# Nanobody vs. a bacterial UDP-glucose 6-dehydrogenase: working through the interface, mutant by mutant

The target is UDP-glucose 6-dehydrogenase from bacteria, possibly only one domain of it. The enzyme oxidizes UDP-glucose to UDP-glucuronic acid. The binder is a nanobody, and residues are numbered sequentially along each chain as shown.

Target sequence: MQGKTVALWGLAFKPETDDMREAPALVLIDKLLKAGCKVRAYDPAAVQECKRRIGDTIYYACDMYDAVLDADVLMLVTEWKEFRLPSWAVIKKTMSRQIVLDGRNIYDKKEMEELGFVYHCIGK

Starting nanobody: QVQLQESGGGLVQAGGSLRLSCAASGSISSRDLVGWYRQAPGKQREFVAISFDDLTDYAGSVKGRFTISRDNAKNTVYLQMNSLEPEDTAVYYCNVRRRYGSYWGQGTQVTVSA

This is the structural model for those sequences.
């Protein structure tokens, strides 16, 4: 993972909040940074709370497309409604590698693979 | 560095149209991720539209009513807004993102009256 760029969609514990108490994103970010990764993250509500906790140790993207720009992998962490139907064509063109790790199990594996992504569901 | 200036905002009645322009001080290429965002009072800035190369995407609330376009030769980004609703009232910002930078305009106010 050294030197790879990881895009995160979601920081909050759950949709419709900025709450990061017990948020999986914080544990994940710590592990990624210790592995030498660069992290780009977007969340519609939790950016300020995340900054309060970890500062500018990661890049805070202004939307989901900014987060994936030149990323090697996209990880879905929080299942915000706006992440359900993105333009996968734009994402495919802007990522360095077309790898999607779905921590919330909201995408269809066959559909994602037909679009040209390597897809893994890693959520429960 | 790129300086961005929005224009074309104003007061319009519901059902009306406006065209926003965003003039850039430097070159815009097909490799720039270009977008429009908006922020209503008391709300967070929200995504409206993006353009990258020949691809576009829109927020669900504006799809079919708004069209992003750009003229790279003129270093200008446009947002055509049709069938405006009072809920579209906001300050509209244009944005250009490159691998190493993100550039924002200062915004233009759009107010849609019932």
């Amino acid at each position: 993972m050294q030197g790879k760029t990881v895009a995160l969609w979601g920081l909050a514990f759950k949709p419709e909040t900025d709450d990061m108490r017990e948020a999986p994103a914080l544990v994940l970010i710590d592990k990624l940074l210790k592995a030498g990764c660069k992290v780009r993250a977007y969340d519609p509500a939790a950016v300020q709370e995340c900054k309060r906790r970890i500062g500018d140790t990661i890049y805070y993207a202004c939307d989901m497309y900014d987060a994936v720009l030149d990323a090697d992998v996209l990880m879905l962490v929080t299942e915000w409604k706006e992440f359900r139907l993105p333009s996968w064509a734009v994402i495919k063109k802007t990522m360095s590698r077309q790898i999607v790790l779905d921590g919330r199990n909201i995408y269809d594996k066959k559909e994602m693979e037909e679009l040209g992504f390597v897809y893994h569901c890693i959520g429960k | 560095q790129v300086q961005l200036q929005e224009s074309g905002g104003g007061l319009v009645q519901a059902g009306g149209s406006l065209r926003l322009s965003c003039a850039a001080s430097g070159s815009i290429s097909s490799r720039d991720l270009v977008g429009w965002y908006r922020q209503a009072p008391g709300k967070q800035r929200e995504f409206v539209a993006i353009s990258f190369d020949d691809l576009t995407d829109y927020a669900g609330s504006v799809k079919g009513r708004f069209t992003i376009s750009r003229d790279n030769a003129k270093n200008t980004v446009y947002l055509q807004m049709n069938s405006l609703e009072p809920e579209d009232t906001a300050v509209y910002y244009c944005n250009v993102r490159r691998r190493y930078g993100s550039y924002w305009g200062q915004g233009t106010q759009v107010t849609v009256s019932a």

Everything below is computed, not measured: both the structures and the effects on binding come from a model's assessment of the interface.

In the starting design, CDR2 does much of the work. Phe52 and Leu55 lie against a target helix carrying Ala89, Val90, Lys93 and Thr94, while Asp53 and Asp54 form salt bridges with Lys93. Asp57 hydrogen-bonds to the target's Tyr65, which also sits under Leu33 and Ile50. On the CDR3 side, Arg97 and Arg99 pair with the target's Asp63 and Asp70. Framework residues Tyr37 and Trp104 add contacts at Asp63 and Cys62.

"The parent" means the best design so far. Each mutant is compared with it, and replaces it only if predicted to be better.

## CDR2 Asp57 and the CDR3 arm

When introduced into this binder, D57I/R98V strongly impairs predicted binding to the target, so the parent stays. Asp57, in CDR2, hydrogen-bonds to the target's Tyr65 and also touches Ser87. Arg98, in CDR3, only grazes Leu69. In the mutant, the model can't settle on a reliable placement for either new side chain, so there are no new contacts to interpret. A plausible factor is that isoleucine's side chain cannot hydrogen-bond to Tyr65 as aspartate does, but the two mutations come together and their shares can't be separated.

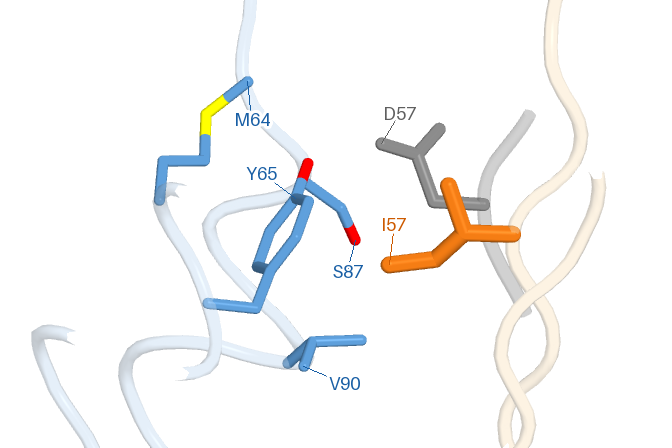
Close-up of D57I, with the old side chain in gray, the new one in orange and the target's Met64, Tyr65, Ser87 and Val90 in blue. Dashes in these pictures mark polar contacts in a single prediction; the discussion ignores those that don't recur across predictions.

Carrying Y100W, the complex with the target appears about as stable as the parent in the prediction, and the parent is kept. Position 100 is in CDR3. Here neither the tyrosine nor the tryptophan that replaces it holds a steady contact with the target. A larger aromatic ring probably changes little when it has no target surface to cover.

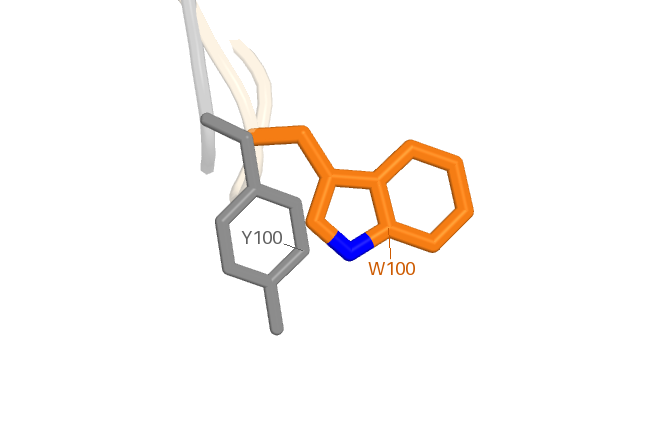
Close-up of Y100W, where no target residue is close enough to be drawn.

## Loop positions beside the contact surface

[S29F/T56S] binding outlook: likely positive, and this mutant becomes the new parent. Ser29 is in CDR1 and touches nothing on the target, before or after it becomes phenylalanine. Thr56, in CDR2, brushes the target's Ser87, and the smaller serine gives up even that. What does appear is a hydrogen bond from the side chain of the binder's Arg31 to the backbone of the target's Lys93. The gain may therefore be indirect, through the way CDR1 is held, but the contacts don't show which mutation is responsible.

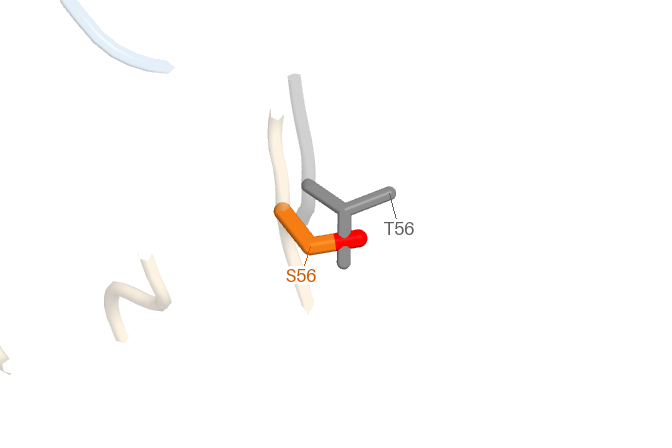
Close-up of T56S, where no target residue is close enough to be drawn.

Flagging V34L/G101V — probably tighter than the parent, so it is carried forward. Val34 in CDR1 and Gly101 in CDR3 make no steady target contact, and neither do their replacements. The changes show up at their neighbors. Phe52 now reaches the target's Leu69, the backbone of Arg99 hydrogen-bonds to Arg40, and Tyr100 hydrogen-bonds to Thr5. Both mutations add hydrophobic bulk, which might help settle the loops, though that is only an inference and neither mutation was tested alone.

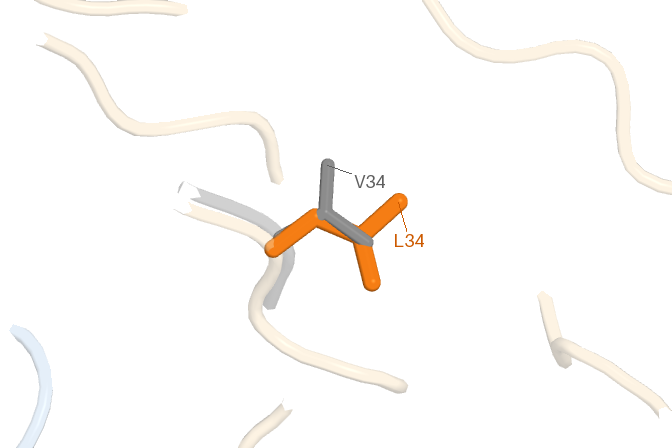
Close-up of V34L, where no target residue is close enough to be drawn.

## Arg31, Phe52 and the target's Lys93 helix

Note: R31Y/F52T is expected to weaken the complex with the target considerably, and the parent stays. In this parent, Arg31 of CDR1 forms a salt bridge with the target's Asp70 and hydrogen-bonds to the backbone of Lys93 and Thr94. Tyr31 has no steady contact at all. Phe52 of CDR2 covers Leu69, Lys93 and Thr94, whereas Thr52 keeps only Lys93. Contacts from Leu33 to Asp66, Ile50 to Val90 and Arg97 to Cys62 disappear too. The likely theme is the loss of a positive charge and a large hydrophobic ring together, with no way to apportion the damage.

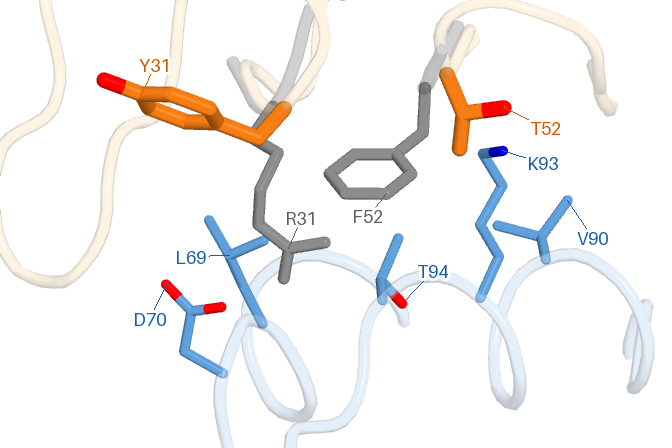
Close-up of F52T and R31Y, with the target's Leu69, Asp70, Val90, Lys93 and Thr94 drawn.

When introduced into this binder, F52W/D53M greatly impairs predicted binding to the target; the parent is unchanged. Trp52 still covers Lys93 and Thr94 but no longer reaches Leu69. Asp53, next to it in CDR2, forms a salt bridge with the target's Lys93, and Met53 makes no steady contact. The neighboring Asp54 loses its own salt bridge to the same lysine. Methionine carries no charge to pair with Lys93, which probably contributes, although the tryptophan may be at fault as well.

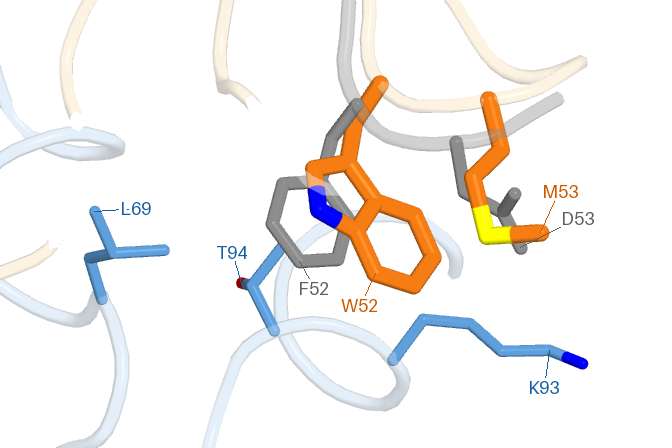
Close-up of F52W and D53M, with the target's Leu69, Lys93 and Thr94 drawn.

## CDR3 position 100 and the floor of CDR2

Carrying Y100W, this time in the current parent, the complex with the target appears more stable than the parent in the prediction, and the mutant takes over as parent. Tyr100 now hydrogen-bonds to the target's Thr5 and lies against Lys38 and Arg40. Trp100 has no hydrogen bond to Thr5, but it covers Thr5, Lys38, Arg40 and also Tyr59. The broader aromatic surface plausibly outweighs the lost bond. The same mutation made no clear difference in the starting design, where position 100 had no steady contact, so its value appears to depend on the surrounding loop.

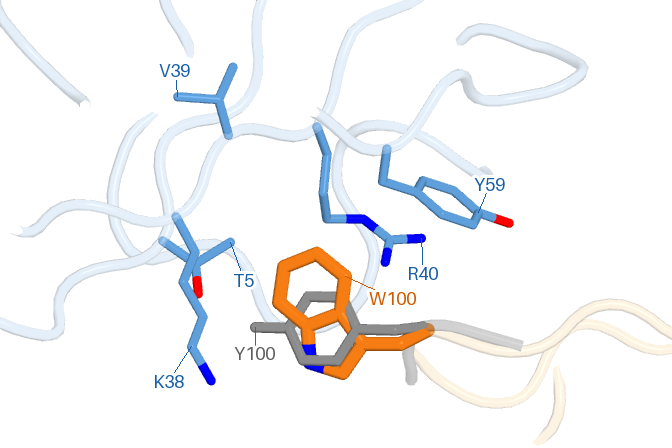
Close-up of Y100W, with the target's Thr5, Lys38, Val39, Arg40 and Tyr59 drawn.

[I50Y/L55H] binding outlook: likely negative, by a wide margin, so the parent remains. Both positions are in CDR2. Ile50 rests on the target's Tyr65 and Val90, and Leu55 on Ala89, Val90 and Lys93. Neither replacement gets a placement the model trusts. Both swaps put more polar side chains where aliphatic ones met a partly hydrophobic surface, which may be the problem, but the pair can't be split.

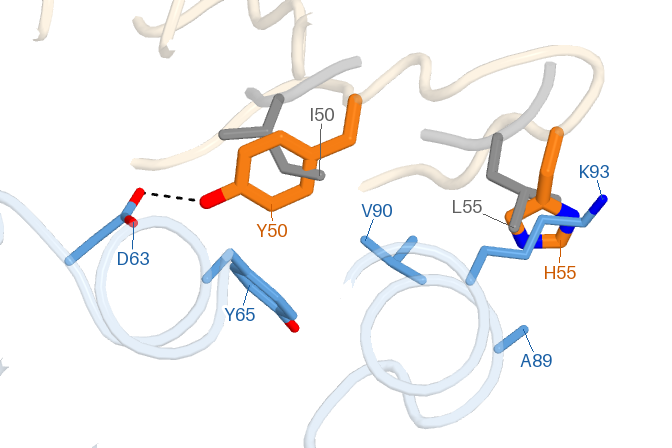
Close-up of L55H and I50Y, with the target's Asp63, Tyr65, Ala89, Val90 and Lys93 drawn.

Flagging R99P — probably indistinguishable from the parent, which is retained. In this parent, Arg99 of CDR3 is held by a hydrogen bond from its backbone to the target's Arg40. Pro99 loses that bond and instead rests against Leu69 and Asp70. Arg31 also drops its hydrogen bond to the backbone of Thr94. The new nonpolar contact may roughly offset these losses; at any rate, arginine's charge doesn't look essential here.

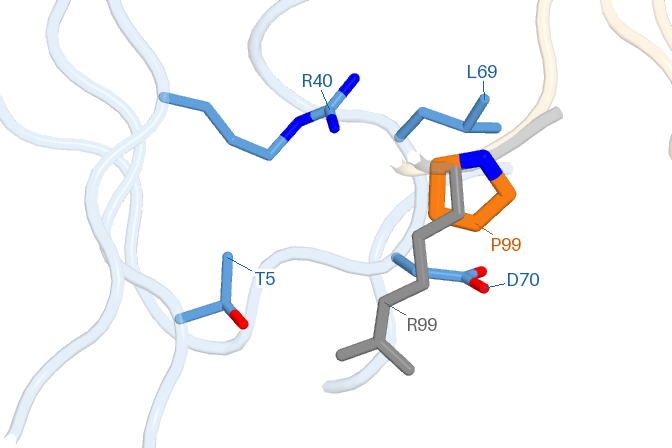
Close-up of R99P, with the target's Thr5, Arg40, Leu69 and Asp70 drawn.

Note: L55V/D57N is expected to weaken the complex with the target, and the parent stays. Val55 keeps Val90 and Lys93 but loses Ala89, consistent with its shorter side chain. Asn57 still hydrogen-bonds to Tyr65 and touches Ser87, though it no longer lies against Tyr65. Elsewhere, Arg31 loses its hydrogen bond to the backbone of Lys93. The trimmed contact at position 55 is a reasonable suspect, but D57N can't be cleared.

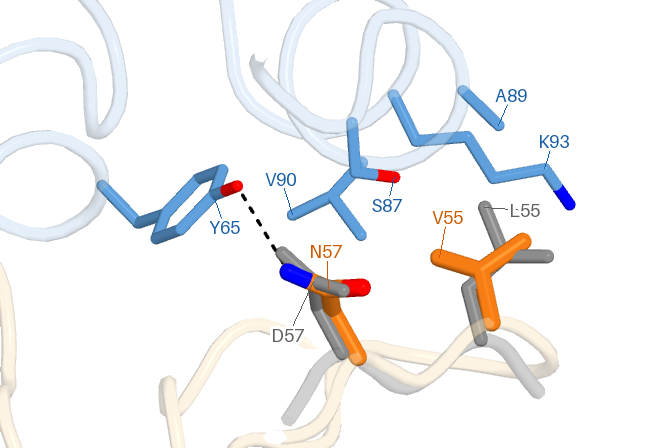
Close-up of L55V and D57N, with the target's Tyr65, Ser87, Ala89, Val90 and Lys93 drawn.

## Back to the corner where CDR1 meets CDR2

When introduced into this binder, R31D/F52V impairs predicted binding to the target, leaving the parent in place. Asp31 loses all of Arg31's contacts with Asp70, Lys93 and Thr94. Val52 still touches Lys93 and Thr94 and picks up Val90, but not Leu69. Leu33's contact with Asp66, Asp54's salt bridge with Lys93 and the backbone bond from Arg99 to Arg40 also go. Placing a negative charge near the target's acidic Asp70 is probably unfavorable, though F52V may share the blame.

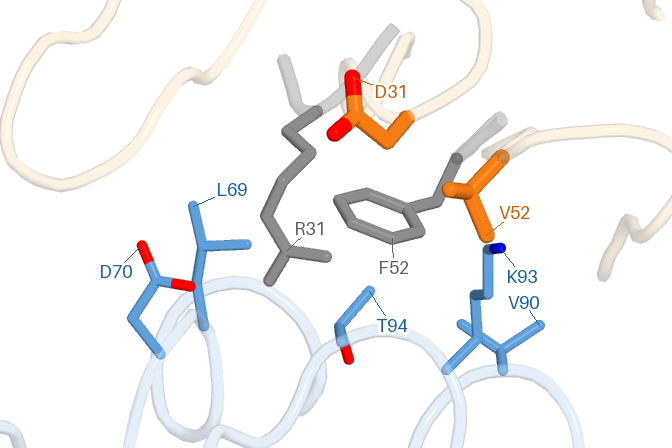
Close-up of F52V and R31D, with the target's Leu69, Asp70, Val90, Lys93 and Thr94 drawn.

Carrying R31K/D53E, the complex with the target appears less stable than the parent in the prediction, and the parent is kept. Glu53 preserves both the contact and the salt bridge with Lys93, as its matching charge would suggest. Lys31, however, has no steady contact. Phe52 lets go of Leu69, while the framework's Tyr37 gains a contact with Asp63. The contacts point toward position 31, but this double mutant alone doesn't prove it.

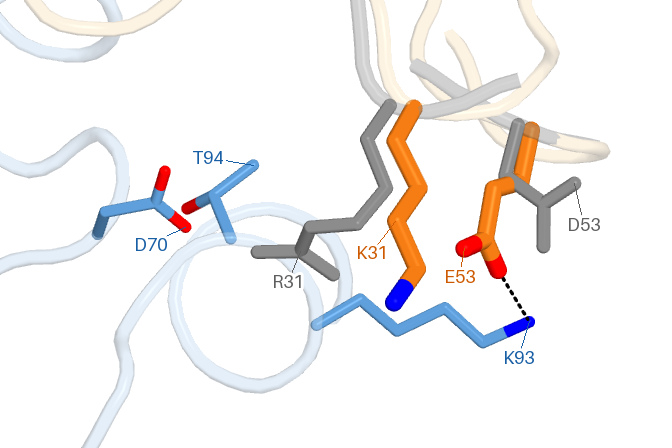
Close-up of R31K and D53E, with the target's Asp70, Lys93 and Thr94 drawn.

[F52E/W100Y] binding outlook: likely negative, and strongly so; the parent doesn't change. Phe52 covers Leu69, Lys93 and Thr94, while Trp100 covers Thr5, Lys38, Arg40 and Tyr59. Neither new side chain can be placed with confidence. W100Y alone would simply restore the previous parent, whose predicted deficit was smaller than this one. That suggests F52E causes much of the damage, perhaps because a charged side chain replaces a hydrophobic ring.

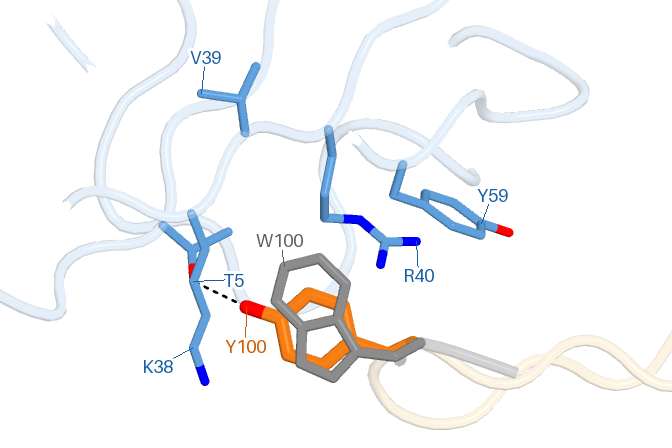
Close-up of W100Y, with the target's Thr5, Lys38, Val39, Arg40 and Tyr59 drawn.

Flagging F52L/S102F — probably much looser than the parent, which stays. Leu52 touches Val90, Lys93 and Thr94 but misses Leu69. In CDR3, Ser102 only grazes Tyr59, and Phe102 lies against both Tyr59 and Cys62. Tyr37 and Arg97 gain contacts with Asp63. Against that, Arg31 loses its hydrogen bonds to the backbone of Lys93 and Thr94, and Leu33 loses Asp66. The added aromatic contact evidently isn't enough to compensate, and the contacts don't reveal which mutation does the harm.

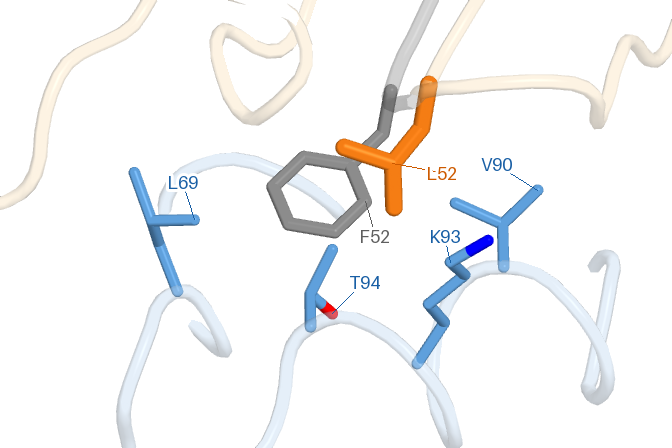
Close-up of F52L, with the target's Leu69, Val90, Lys93 and Thr94 drawn.

Note: R31K is expected to weaken the complex with the target, so the parent is retained. This is the clean test of the swap seen earlier alongside D53E. Lysine keeps the positive charge, yet the salt bridge with Asp70 and the hydrogen bonds to the backbone of Lys93 and Thr94 all vanish. Charge alone seems insufficient; arginine's larger hydrogen-bonding group probably matters too.

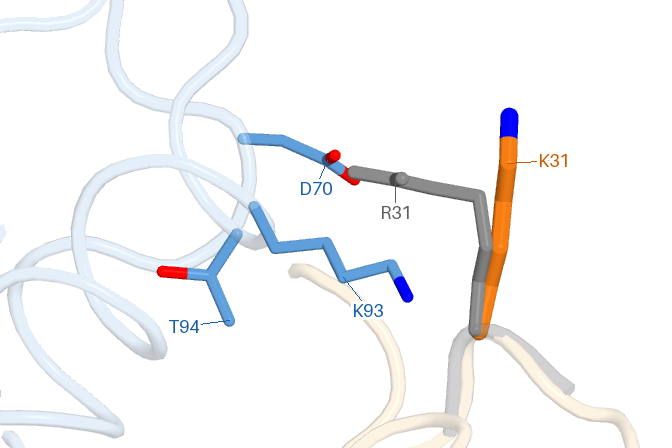
Close-up of R31K, with the target's Asp70, Lys93 and Thr94 drawn.

## CDR2 and CDR3 edges, and the two ends of the CDR1 contact

When introduced into this binder, S56M/W100M impairs predicted binding to the target, and the parent holds. At position 56, serine and methionine alike only skim Val90. At position 100, methionine keeps Lys38, Arg40 and Tyr59 but loses Thr5. Replacing a broad aromatic ring with a flexible chain is a plausible cause, although S56M isn't ruled out.

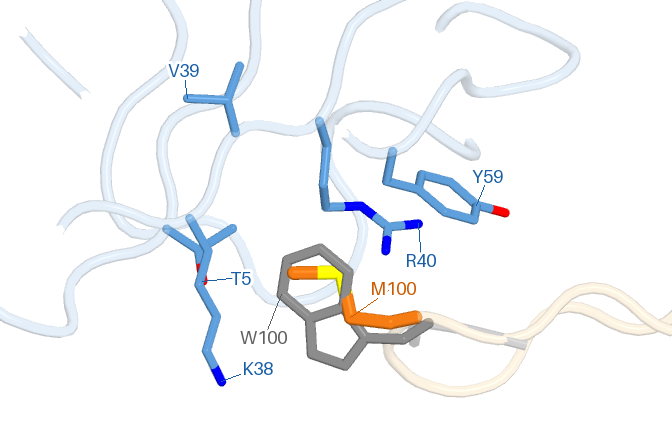
Close-up of W100M, with the target's Thr5, Lys38, Val39, Arg40 and Tyr59 drawn.

Carrying I50V, the complex with the target appears about as stable as the parent in the prediction, and the parent is kept. Val50 still rests on Tyr65 but gives up Val90. Arg31 loses its hydrogen bond to the backbone of Lys93, while the framework's Phe47 gains a contact with Tyr65. Valine is still aliphatic, which probably explains why this small trim is tolerated.

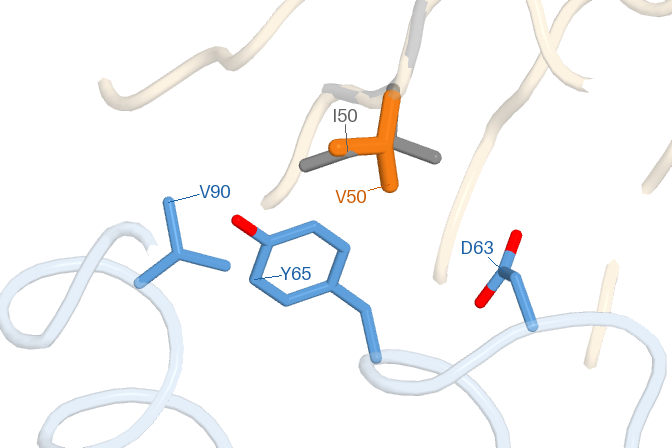
Close-up of I50V, with the target's Asp63, Tyr65 and Val90 drawn.

[R31S] binding outlook: likely negative, so the parent stands. Ser31 merely skims Leu69, with none of arginine's bonds to Asp70, Lys93 or Thr94. Phe52 loses its contact with Leu69 as well. A short, uncharged side chain cannot form arginine's salt bridge, which fits the predicted loss.

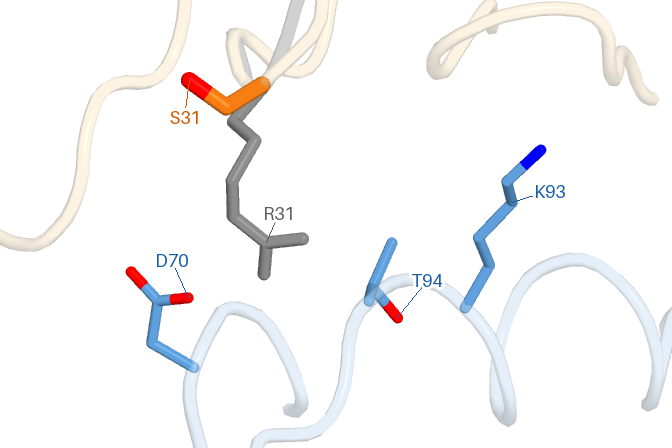
Close-up of R31S, with the target's Asp70, Lys93 and Thr94 drawn.

## The resulting design

The overall best is the parent carrying S29F/V34L/T56S/Y100W/G101V, predicted to bind far better than the starting design.

Final nanobody: QVQLQESGGGLVQAGGSLRLSCAASGSIFSRDLLGWYRQAPGKQREFVAISFDDLSDYAGSVKGRFTISRDNAKNTVYLQMNSLEPEDTAVYYCNVRRRWVSYWGQGTQVTVSA

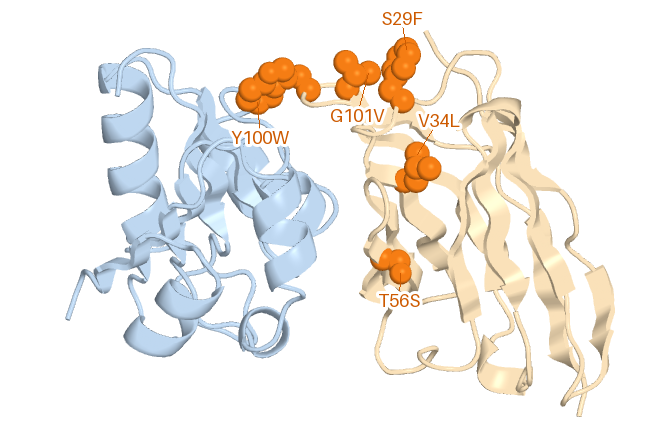
The whole final complex, with the target in pale blue, the binder in pale orange and the side chains that differ from the start as orange spheres.

## What this target wants from a binder

The predictions favor arginine at position 31, where it can reach the target's Asp70 and the backbone of Lys93 and Thr94. This is the best-supported lesson: lysine and serine each do worse alone, and tyrosine and aspartate do worse in combination.

Next to it, they favor keeping Phe52 against Leu69, Lys93 and Thr94. Threonine, tryptophan, valine, glutamate and leucine all appear in weaker mutants, but always with a second mutation. An acidic residue at 53 suits Lys93: glutamate keeps the salt bridge, while methionine loses it in a much weaker double mutant. Asp54 supports the same lysine.

The floor of CDR2 calls for aliphatic side chains. Position 50 accepts isoleucine or valine; position 55 looks best as leucine, though its alternatives were tested only in pairs. Asp57 is worth keeping for its bond to Tyr65, with similar caution.

In CDR3, a broad aromatic at 100 is favored once the loop brings it to Thr5, Lys38, Arg40 and Tyr59. Position 99 tolerates proline as well as arginine. Finally, residues that never touch the target can still matter: S29F/T56S and V34L/G101V both come with predicted gains, even though their individual contributions remain unresolved.

What to avoid, on these predictions, is losing arginine at 31, placing polar or charged side chains on the hydrophobic parts of CDR2, or assuming that an added contact will pay for those lost elsewhere.